User: The target is a ThiS family protein from Planctomycetia, possibly a single domain of it, and the binder is an antibody Fv.

Target sequence: MMTTVEIPSPLRQYCDGASEIRLSGATPNAILKAMEESHPELHRCVCNETGRVRPHVNLFINSNLIRGDEQFNETLQRGDVIGIFQAVSGG

Starting binder: VH: QVQLQQPGTELVKPGASVKLSCKASGYDITKYFIHWVKQRPGQGLEWIGHIFPYFGYTNYNEKFKRMATLTVDKSSSTAYMQLSSLTSEDSAVYYCARGRRFFSGGMAYWGQGTSVTVSS VL: EIQMTQTTSSLSASLGDRVTISCRASQDIYRNLNWYQQKPDGTVKLLIYYASKLQSGVPSRFSGSGSGTDYSLTISNLEQEDIATYFCQQGYDDILTFGGGTKLEIK

Backbone model:
Amino acid sequence: MMTTVEIPSPLRQYCDGASEIRLSGATPNAILKAMEESHPELHRCVCNETGRVRPHVNLFINSNLIRGDEQFNETLQRGDVIGIFQAVSGG
Amino acid sequence: QVQLQQPGTELVKPGASVKLSCKASGYDITKYFIHWVKQRPGQGLEWIGHIFPYFGYTNYNEKFKRMATLTVDKSSSTAYMQLSSLTSEDSAVYYCARGRRFFSGGMAYWGQGTSVTVSS
Amino acid sequence: EIQMTQTTSSLSASLGDRVTISCRASQDIYRNLNWYQQKPDGTVKLLIYYASKLQSGVPSRFSGSGSGTDYSLTISNLEQEDIATYFCQQGYDDILTFGGGTKLEIK
């Protein structure tokens, strides 16, 4: 199953300028593992050396923030979009 | 369906401030960027800035940073842009727009625009 | 900031024509280029996103192409309802910018 991942502007340099990419995986963790294989530079910006999402990075399933470790293993539905947000509030 | 409602007109005196509203319906306003765009009569579109209400993140075109302030009232599902120290150069139509997706893909939903007239 | 240039500000064409509107970025924007139509009444509508992808509800006679710094919008089989001003806009940078617009008129 292919899942769309929306890429924030600062990270697009690591995926050939794309604002979205498609990765194979049935859970957010599977998507992150696929990202490591296909876009290792992007992956290093999102996750630390142990594969955990960095503290200043937030992942969304559609418009809902992934809050706990168990949500990273929940099955994605067809048409779900993973969003990446790495900015601290400015304003 | 997604709708953004803006008042039609505002009349303002030079040096004053105005707070323009953009009422969102058909979706959760906290989950998408809201952009603001200026258009002077007979001229092109100019991006002012945007806000992501969930985090309170704002970003502004440098040209507007000193005069524009973007906020959102989550309880009324309304985005606001306050413009301060207005001059005749600020007479324009001001649009609000929501992104097609929350980070990218263009501005798919537009308000009808508010015509602001600054007259002495 | 990234400057977007539409060198043709005004264009006249006949019904049924194929017209192409150009847009150039001051640097590579990696296909993060959107096209908008603004009707004479002020209504603005997204036509094309990510250089070539057609927004839902937009007629297939509209198409986009390009990469790097050079992008274009093509309207085939021009219709009366296509009287509008067309704007490109880059979404690559955090500071978004529009081109100056190209006004399309029917002879």

Where is the site?

Expert: It spans hydrophobic F60, L65 and F85, acidic E6 and E20, and a polar stretch including S9, R12 and S19. Target residues have no prefix, while H: and L: mark the binder's heavy and light chains, each numbered sequentially. Every structure and outcome here is predicted, with no measurements involved.

User: The first round is H:F33Y in CDR-H1, where the phenylalanine only grazes F85. Is this variant worth pursuing for binding?

Expert: No, it is predicted to bind worse than the starting design. It has no reliable placement on the target, and so faint an original contact doesn't explain why.

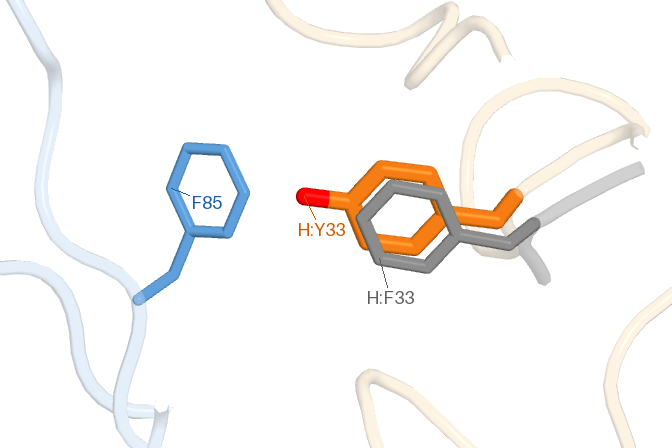
H:F33Y beside F85, with the old side chain gray, the new one orange and the target's residue blue. Throughout, dashed lines are the polar contacts of just the one model drawn; the description keeps to bonds found in a majority of the models.

User: In CDR-L3, L:Y92 rests against R12, and its backbone hydrogen-bonds to S9. What does L:Y92D do to binding?

Expert: It weakens predicted binding and leaves the complex uncertain. Aspartate could pair with arginine in principle, but the ring's broad surface probably serves R12 better.

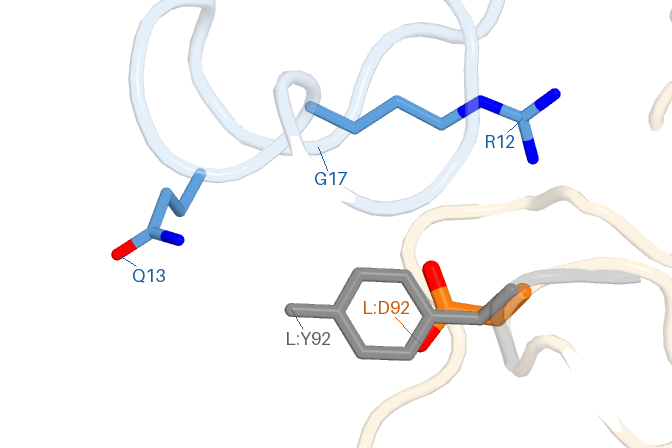
L:Y92D with R12, Q13 and G17.

User: H:F102 in CDR-H3 lies against F60. Would H:F102Y make the binder better?

Expert: Probably not; it looks worse in the prediction, with no dependable bound arrangement. The added hydroxyl may be awkward to bury beside a hydrophobic patch.

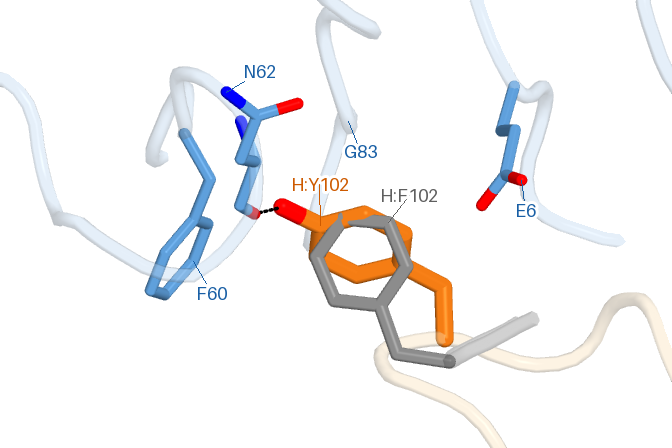
H:F102Y with E6, F60, N62 and G83.

User: H:F52 and H:Y57 in CDR-H2 both contact F85, while L:D94 skims S9 and P10. Does H:F52V/H:Y57L/L:D94S make a better or a worse binder?

Expert: A worse one, as computed, and its position is unresolved. Removing the rings around F85 could be responsible, but the changes aren't separated.

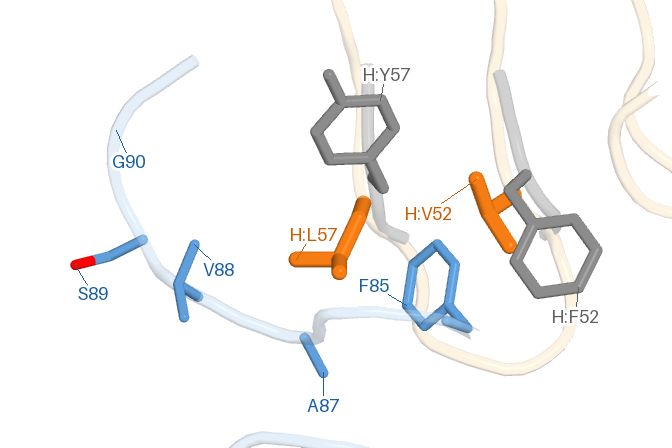
H:F52V/H:Y57L with F85, A87 and V88.

User: H:Y54 in CDR-H2 touches L65 and hydrogen-bonds to R67. Would H:Y54L bind any differently from the running best?

Expert: Yes, more strongly by prediction, so it becomes the running best. Leucine gives up the R67 bond, keeps L65 and reaches F60. A branched, nonpolar side chain seems to fit this patch well enough to outweigh the lost bond.

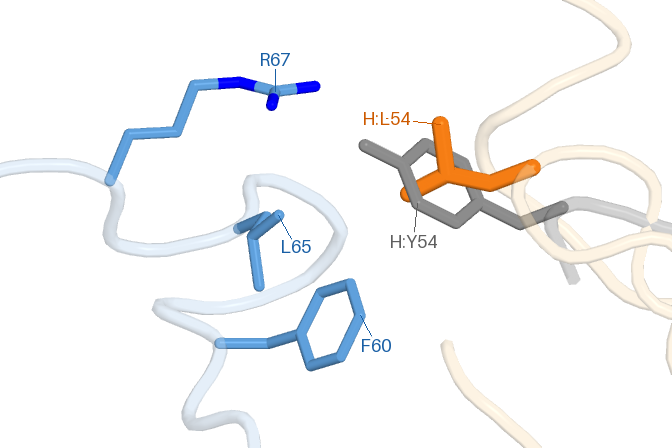
H:Y54L with F60, L65 and R67.

User: H:Y32 now touches and hydrogen-bonds to S63, L:Y92 engages R12, G17 and S19, and L:D94 brushes S9. Is H:Y32M/L:Y92L/L:D94Y worth pursuing?

Expert: No, its predicted binding is far worse, and no trustworthy complex emerges. Losing both tyrosines' rings and hydroxyls may hurt, as may the added bulk at L:94.

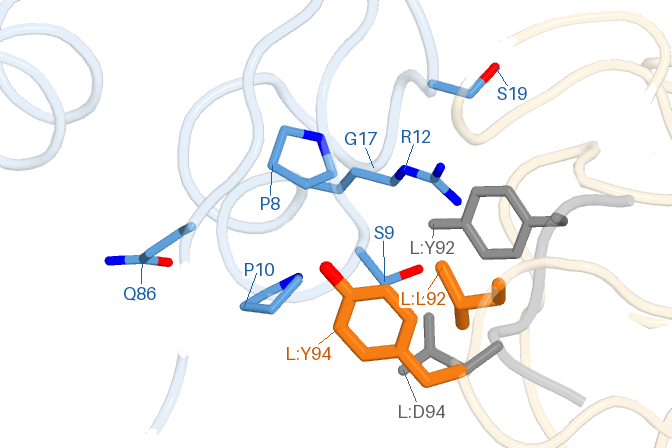
L:Y92L/L:D94Y with S9, R12, G17 and S19.

User: H:K31 meets S63 and hydrogen-bonds to N64, H:F102 covers F60 and F85, and H:F103 leans on F85. What does H:K31R/H:F102Y/H:F103W do to binding?

Expert: It greatly weakens modelled binding, leaving the contacts unclear. Each change is conservative but adds bulk, so crowding is plausible.

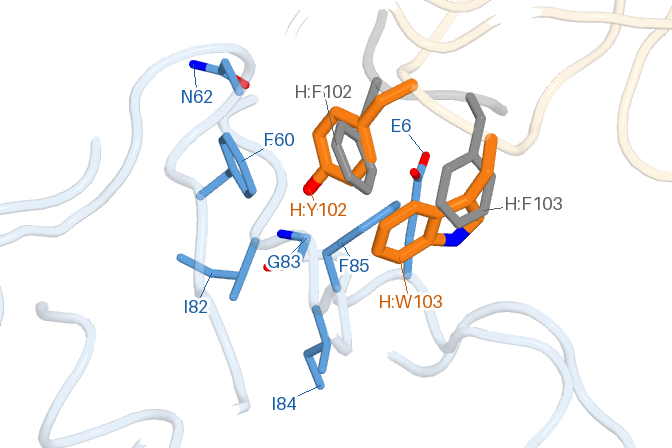
H:F102Y/H:F103W with E6, F60 and F85.

User: L:G91 in CDR-L3 has no consistent target contact in the running best. Would L:G91D improve the binder?

Expert: Probably not; the prediction is worse. The aspartate's backbone bonds to R12, H:F103 gains E6 and P8, and L:K53 forms a salt bridge with E20, but L:Y92 loses its bond to G17. Replacing flexible glycine may disturb the loop, though the contacts alone don't account for the decline.

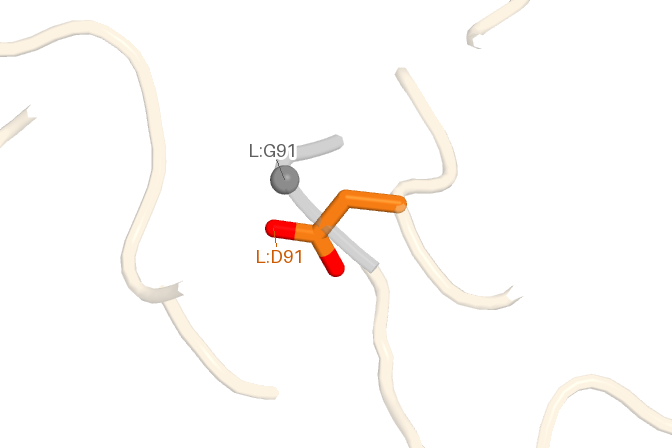
L:G91D, with no target residue near enough to draw.

User: H:F33 hardly reaches F85, and neither H:G56 nor L:L96 has a steady target contact. Could you assess whether H:F33Y/H:G56D/L:L96W gives a better or a worse binder?

Expert: A better binder, by prediction, and all three changes join the running best. H:Y33 still only grazes F85, the other two make no lasting contact, and H:F55 loses N58, so the contacts don't explain the gain. H:F33Y alone fares worse in the starting design, which suggests that its companions or its context matter.

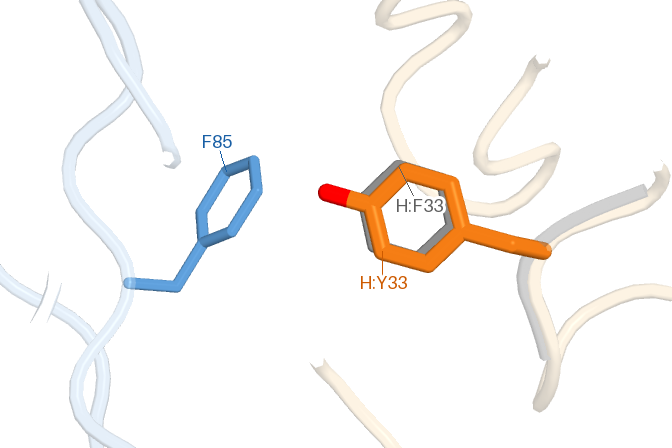
H:F33Y beside F85.

User: H:L54 sits against F60 and L65, L:Y30 against G17 and A18, and L:Y50 against E20. Would H:L54G/L:Y30W/L:Y50T bind any differently from the running best?

Expert: Yes, far more weakly in the prediction, without a settled orientation. Glycine removes the leucine's hydrophobic surface, a likely cost, though either light-chain change could contribute.

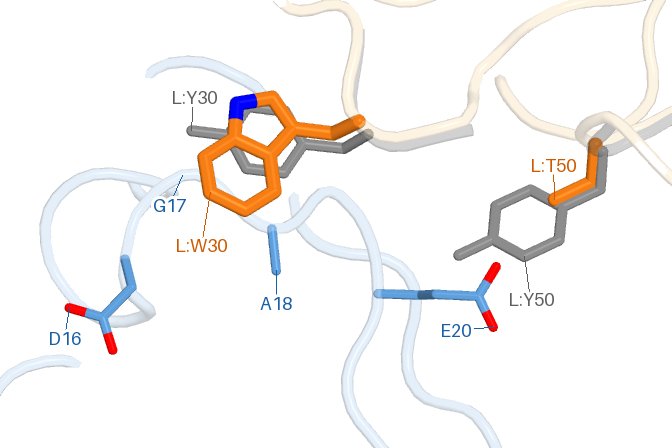
L:Y30W/L:Y50T overlaid on the earlier design's pose, with D16, G17, A18 and E20.

User: H:Y33 skims F85, H:S104 hydrogen-bonds to E6, and L:Y92 engages R12, G17 and S19. Is H:Y33M/H:S104N/L:Y92A worth pursuing?

Expert: No, it is expected to bind worse. H:M33 remains marginal, H:N104 touches E6 but bonds to the S19 backbone instead, and L:A92 keeps only the backbone bond to R12. Elsewhere, H:F102 loses F85, while H:F55 gains N58 and L:K53 pairs with E20. The missing L:Y92 ring is one possible cause.

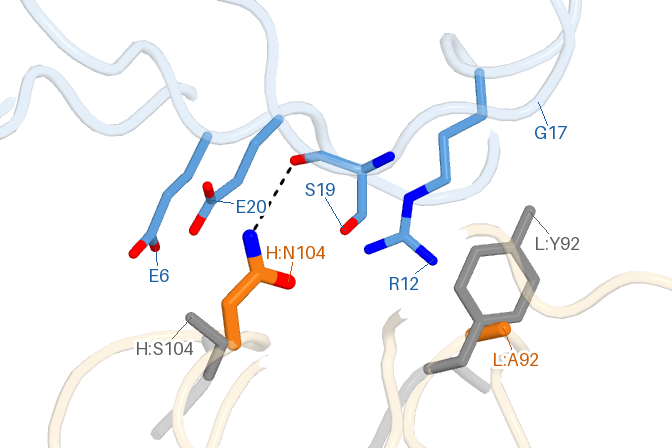
H:S104N/L:Y92A with E6, R12, G17 and S19.

User: H:F102 presses against F60 and F85. What does H:F102P do to binding?

Expert: It greatly strengthens predicted binding and is carried forward. Proline contacts S63, H:F103 reaches F60, H:F55 gains N58 and H:Y57 gains V88, although H:F52 leaves F85. Being small and rigid, proline may shape CDR-H3 so that the neighbouring ring takes over the hydrophobic patch.

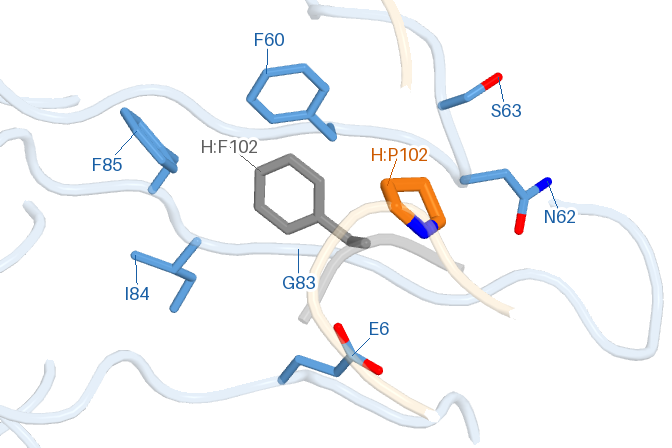
H:F102P with F60, S63 and F85.

User: Next door, H:R101 forms salt bridges with E6 and E20. Would H:R101V make the binder better?

Expert: Probably not; it looks far worse, and no convincing complex is predicted. Valine has neither the charge nor the reach to pair with those glutamates, which likely explains the loss.

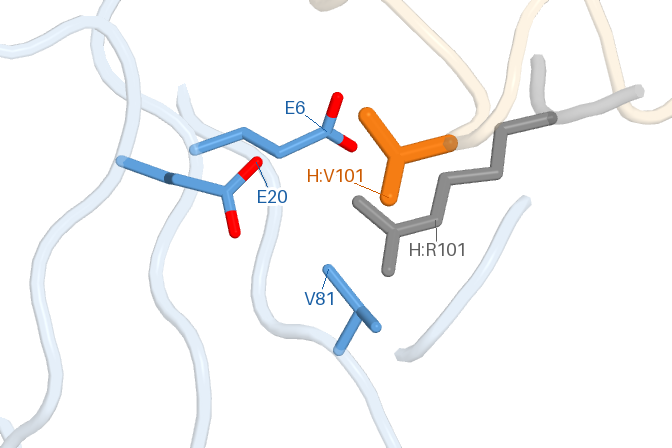
H:R101V with E6, E20 and V81.

User: L:D94 in CDR-L3 now hydrogen-bonds to S9. Does L:D94Y turn this into a better or a worse binder?

Expert: A much worse binder, as modelled. Tyrosine trades the S9 bond for contact with V88. L:Y92 loses G17 and S19, and H:L54 loses L65, despite gains elsewhere with E6, S9 and D16. The larger ring may push the binder out of register.

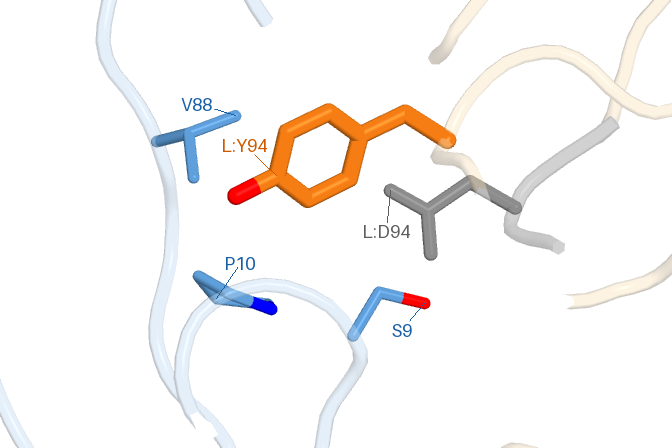
L:D94Y with S9, P10 and V88.

User: L:Y92 lies against R12 and S19, bonds to the G17 backbone, and uses its own backbone to bond to R12. Would L:Y92N bind any differently from the running best?

Expert: Yes, far more weakly, by prediction. Asparagine retains only the backbone bond to R12, and H:L54 loses L65, although the heavy chain adds contacts with E6 and F85. A short polar side chain apparently cannot replace tyrosine's surface and reach.

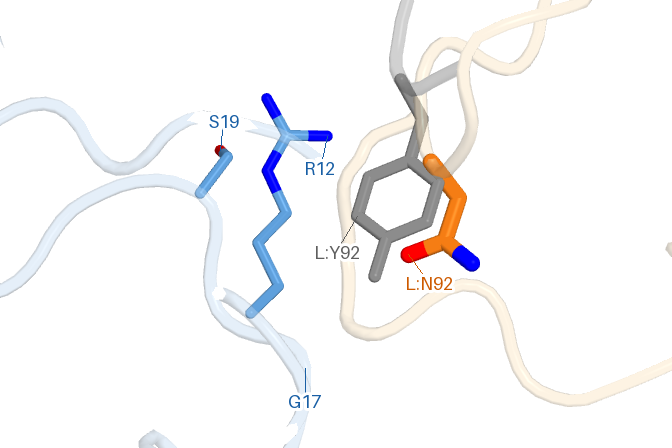
L:Y92N with R12, G17 and S19.

User: H:Y33 brushes F85, H:F52 meets F60, and H:F55 nestles among N58, F60, L65 and F85. Is H:Y33R/H:F52L/H:F55V worth pursuing?

Expert: No, computed binding is far worse, and the binder cannot be placed with confidence. Smaller side chains probably cover the hydrophobic patch poorly, and a new charge nearby may add to the cost.

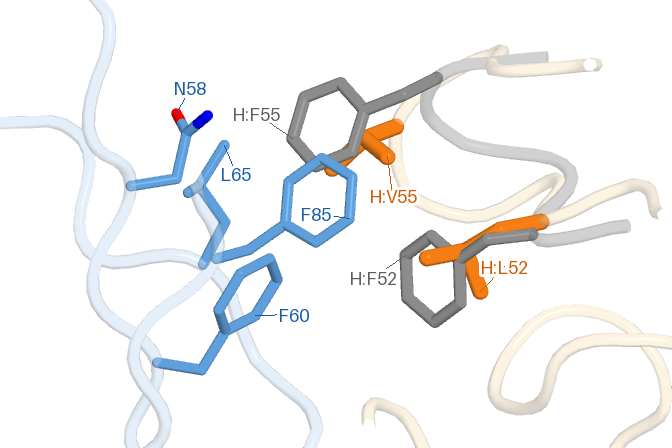
H:F52L/H:F55V with N58, F60, L65 and F85.

User: H:F55 and L:Y92 have those same contacts, and L:Y50 lightly touches S19 and E20. What does H:F55Q/L:Y50H/L:Y92Q do to binding?

Expert: It sharply weakens predicted binding. H:Q55 bonds to N58 and keeps F85 but loses F60 and L65, while L:H50 stays peripheral. L:Q92 makes hydrogen bonds with S9, R12 and G17 but no longer lies against R12 and S19. The new bonds, and added contacts from H:F52 and H:R101, seem not to repay the lost aromatic packing, though no single change can be blamed.

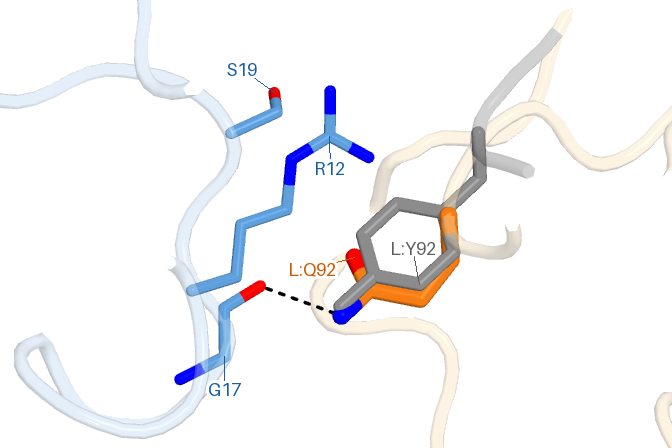
L:Y92Q with R12, G17 and S19.

User: Which design is best overall?

Expert: The one carrying H:F33Y/H:Y54L/H:G56D/H:F102P/L:L96W. It is predicted to bind far better than the start, with a confidently modelled interface.

Its sequence: VH: QVQLQQPGTELVKPGASVKLSCKASGYDITKYYIHWVKQRPGQGLEWIGHIFPLFDYTNYNEKFKRMATLTVDKSSSTAYMQLSSLTSEDSAVYYCARGRRPFSGGMAYWGQGTSVTVSS VL: EIQMTQTTSSLSASLGDRVTISCRASQDIYRNLNWYQQKPDGTVKLLIYYASKLQSGVPSRFSGSGSGTDYSLTISNLEQEDIATYFCQQGYDDIWTFGGGTKLEIK

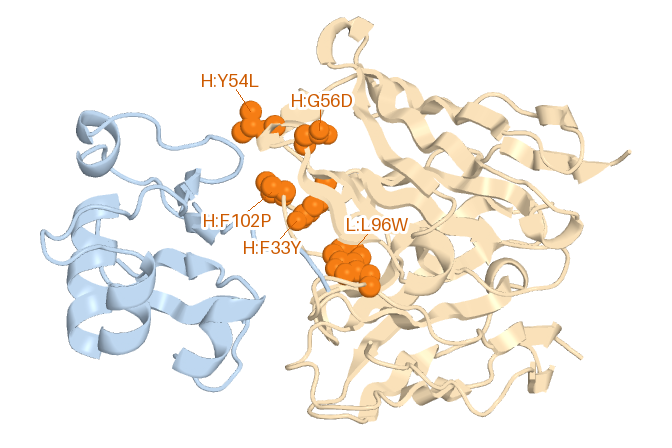
The whole final complex, with the target pale blue, the binder pale orange and side chains that differ from the start as orange spheres.

User: What does this target want from a binder?

Expert: The predictions favor hydrophobic cover over F60, L65 and F85, supplied by leucine at H:54 and aromatic rings at H:52, H:55, H:57 and H:103, although those rings are only ever changed in combinations. At H:102 they favor compact proline over phenylalanine, and phenylalanine over tyrosine.

Around that patch, they favor a long, positive arginine at H:101 for E6 and E20, tyrosine at L:92 for R12, G17 and S19, and small, polar aspartate at L:94 for S9. H:K31 and H:Y32 line the loop at S63, and H:S104 adds a hydrogen bond to E6.

They argue against removing the H:R101 charge, replacing the L:Y92 ring, putting a bulky ring at L:94 or aspartate at L:91, and shrinking the hydrophobic side chains of CDR-H2 wholesale. Extra hydrogen bonds alone are no assurance of better predicted binding.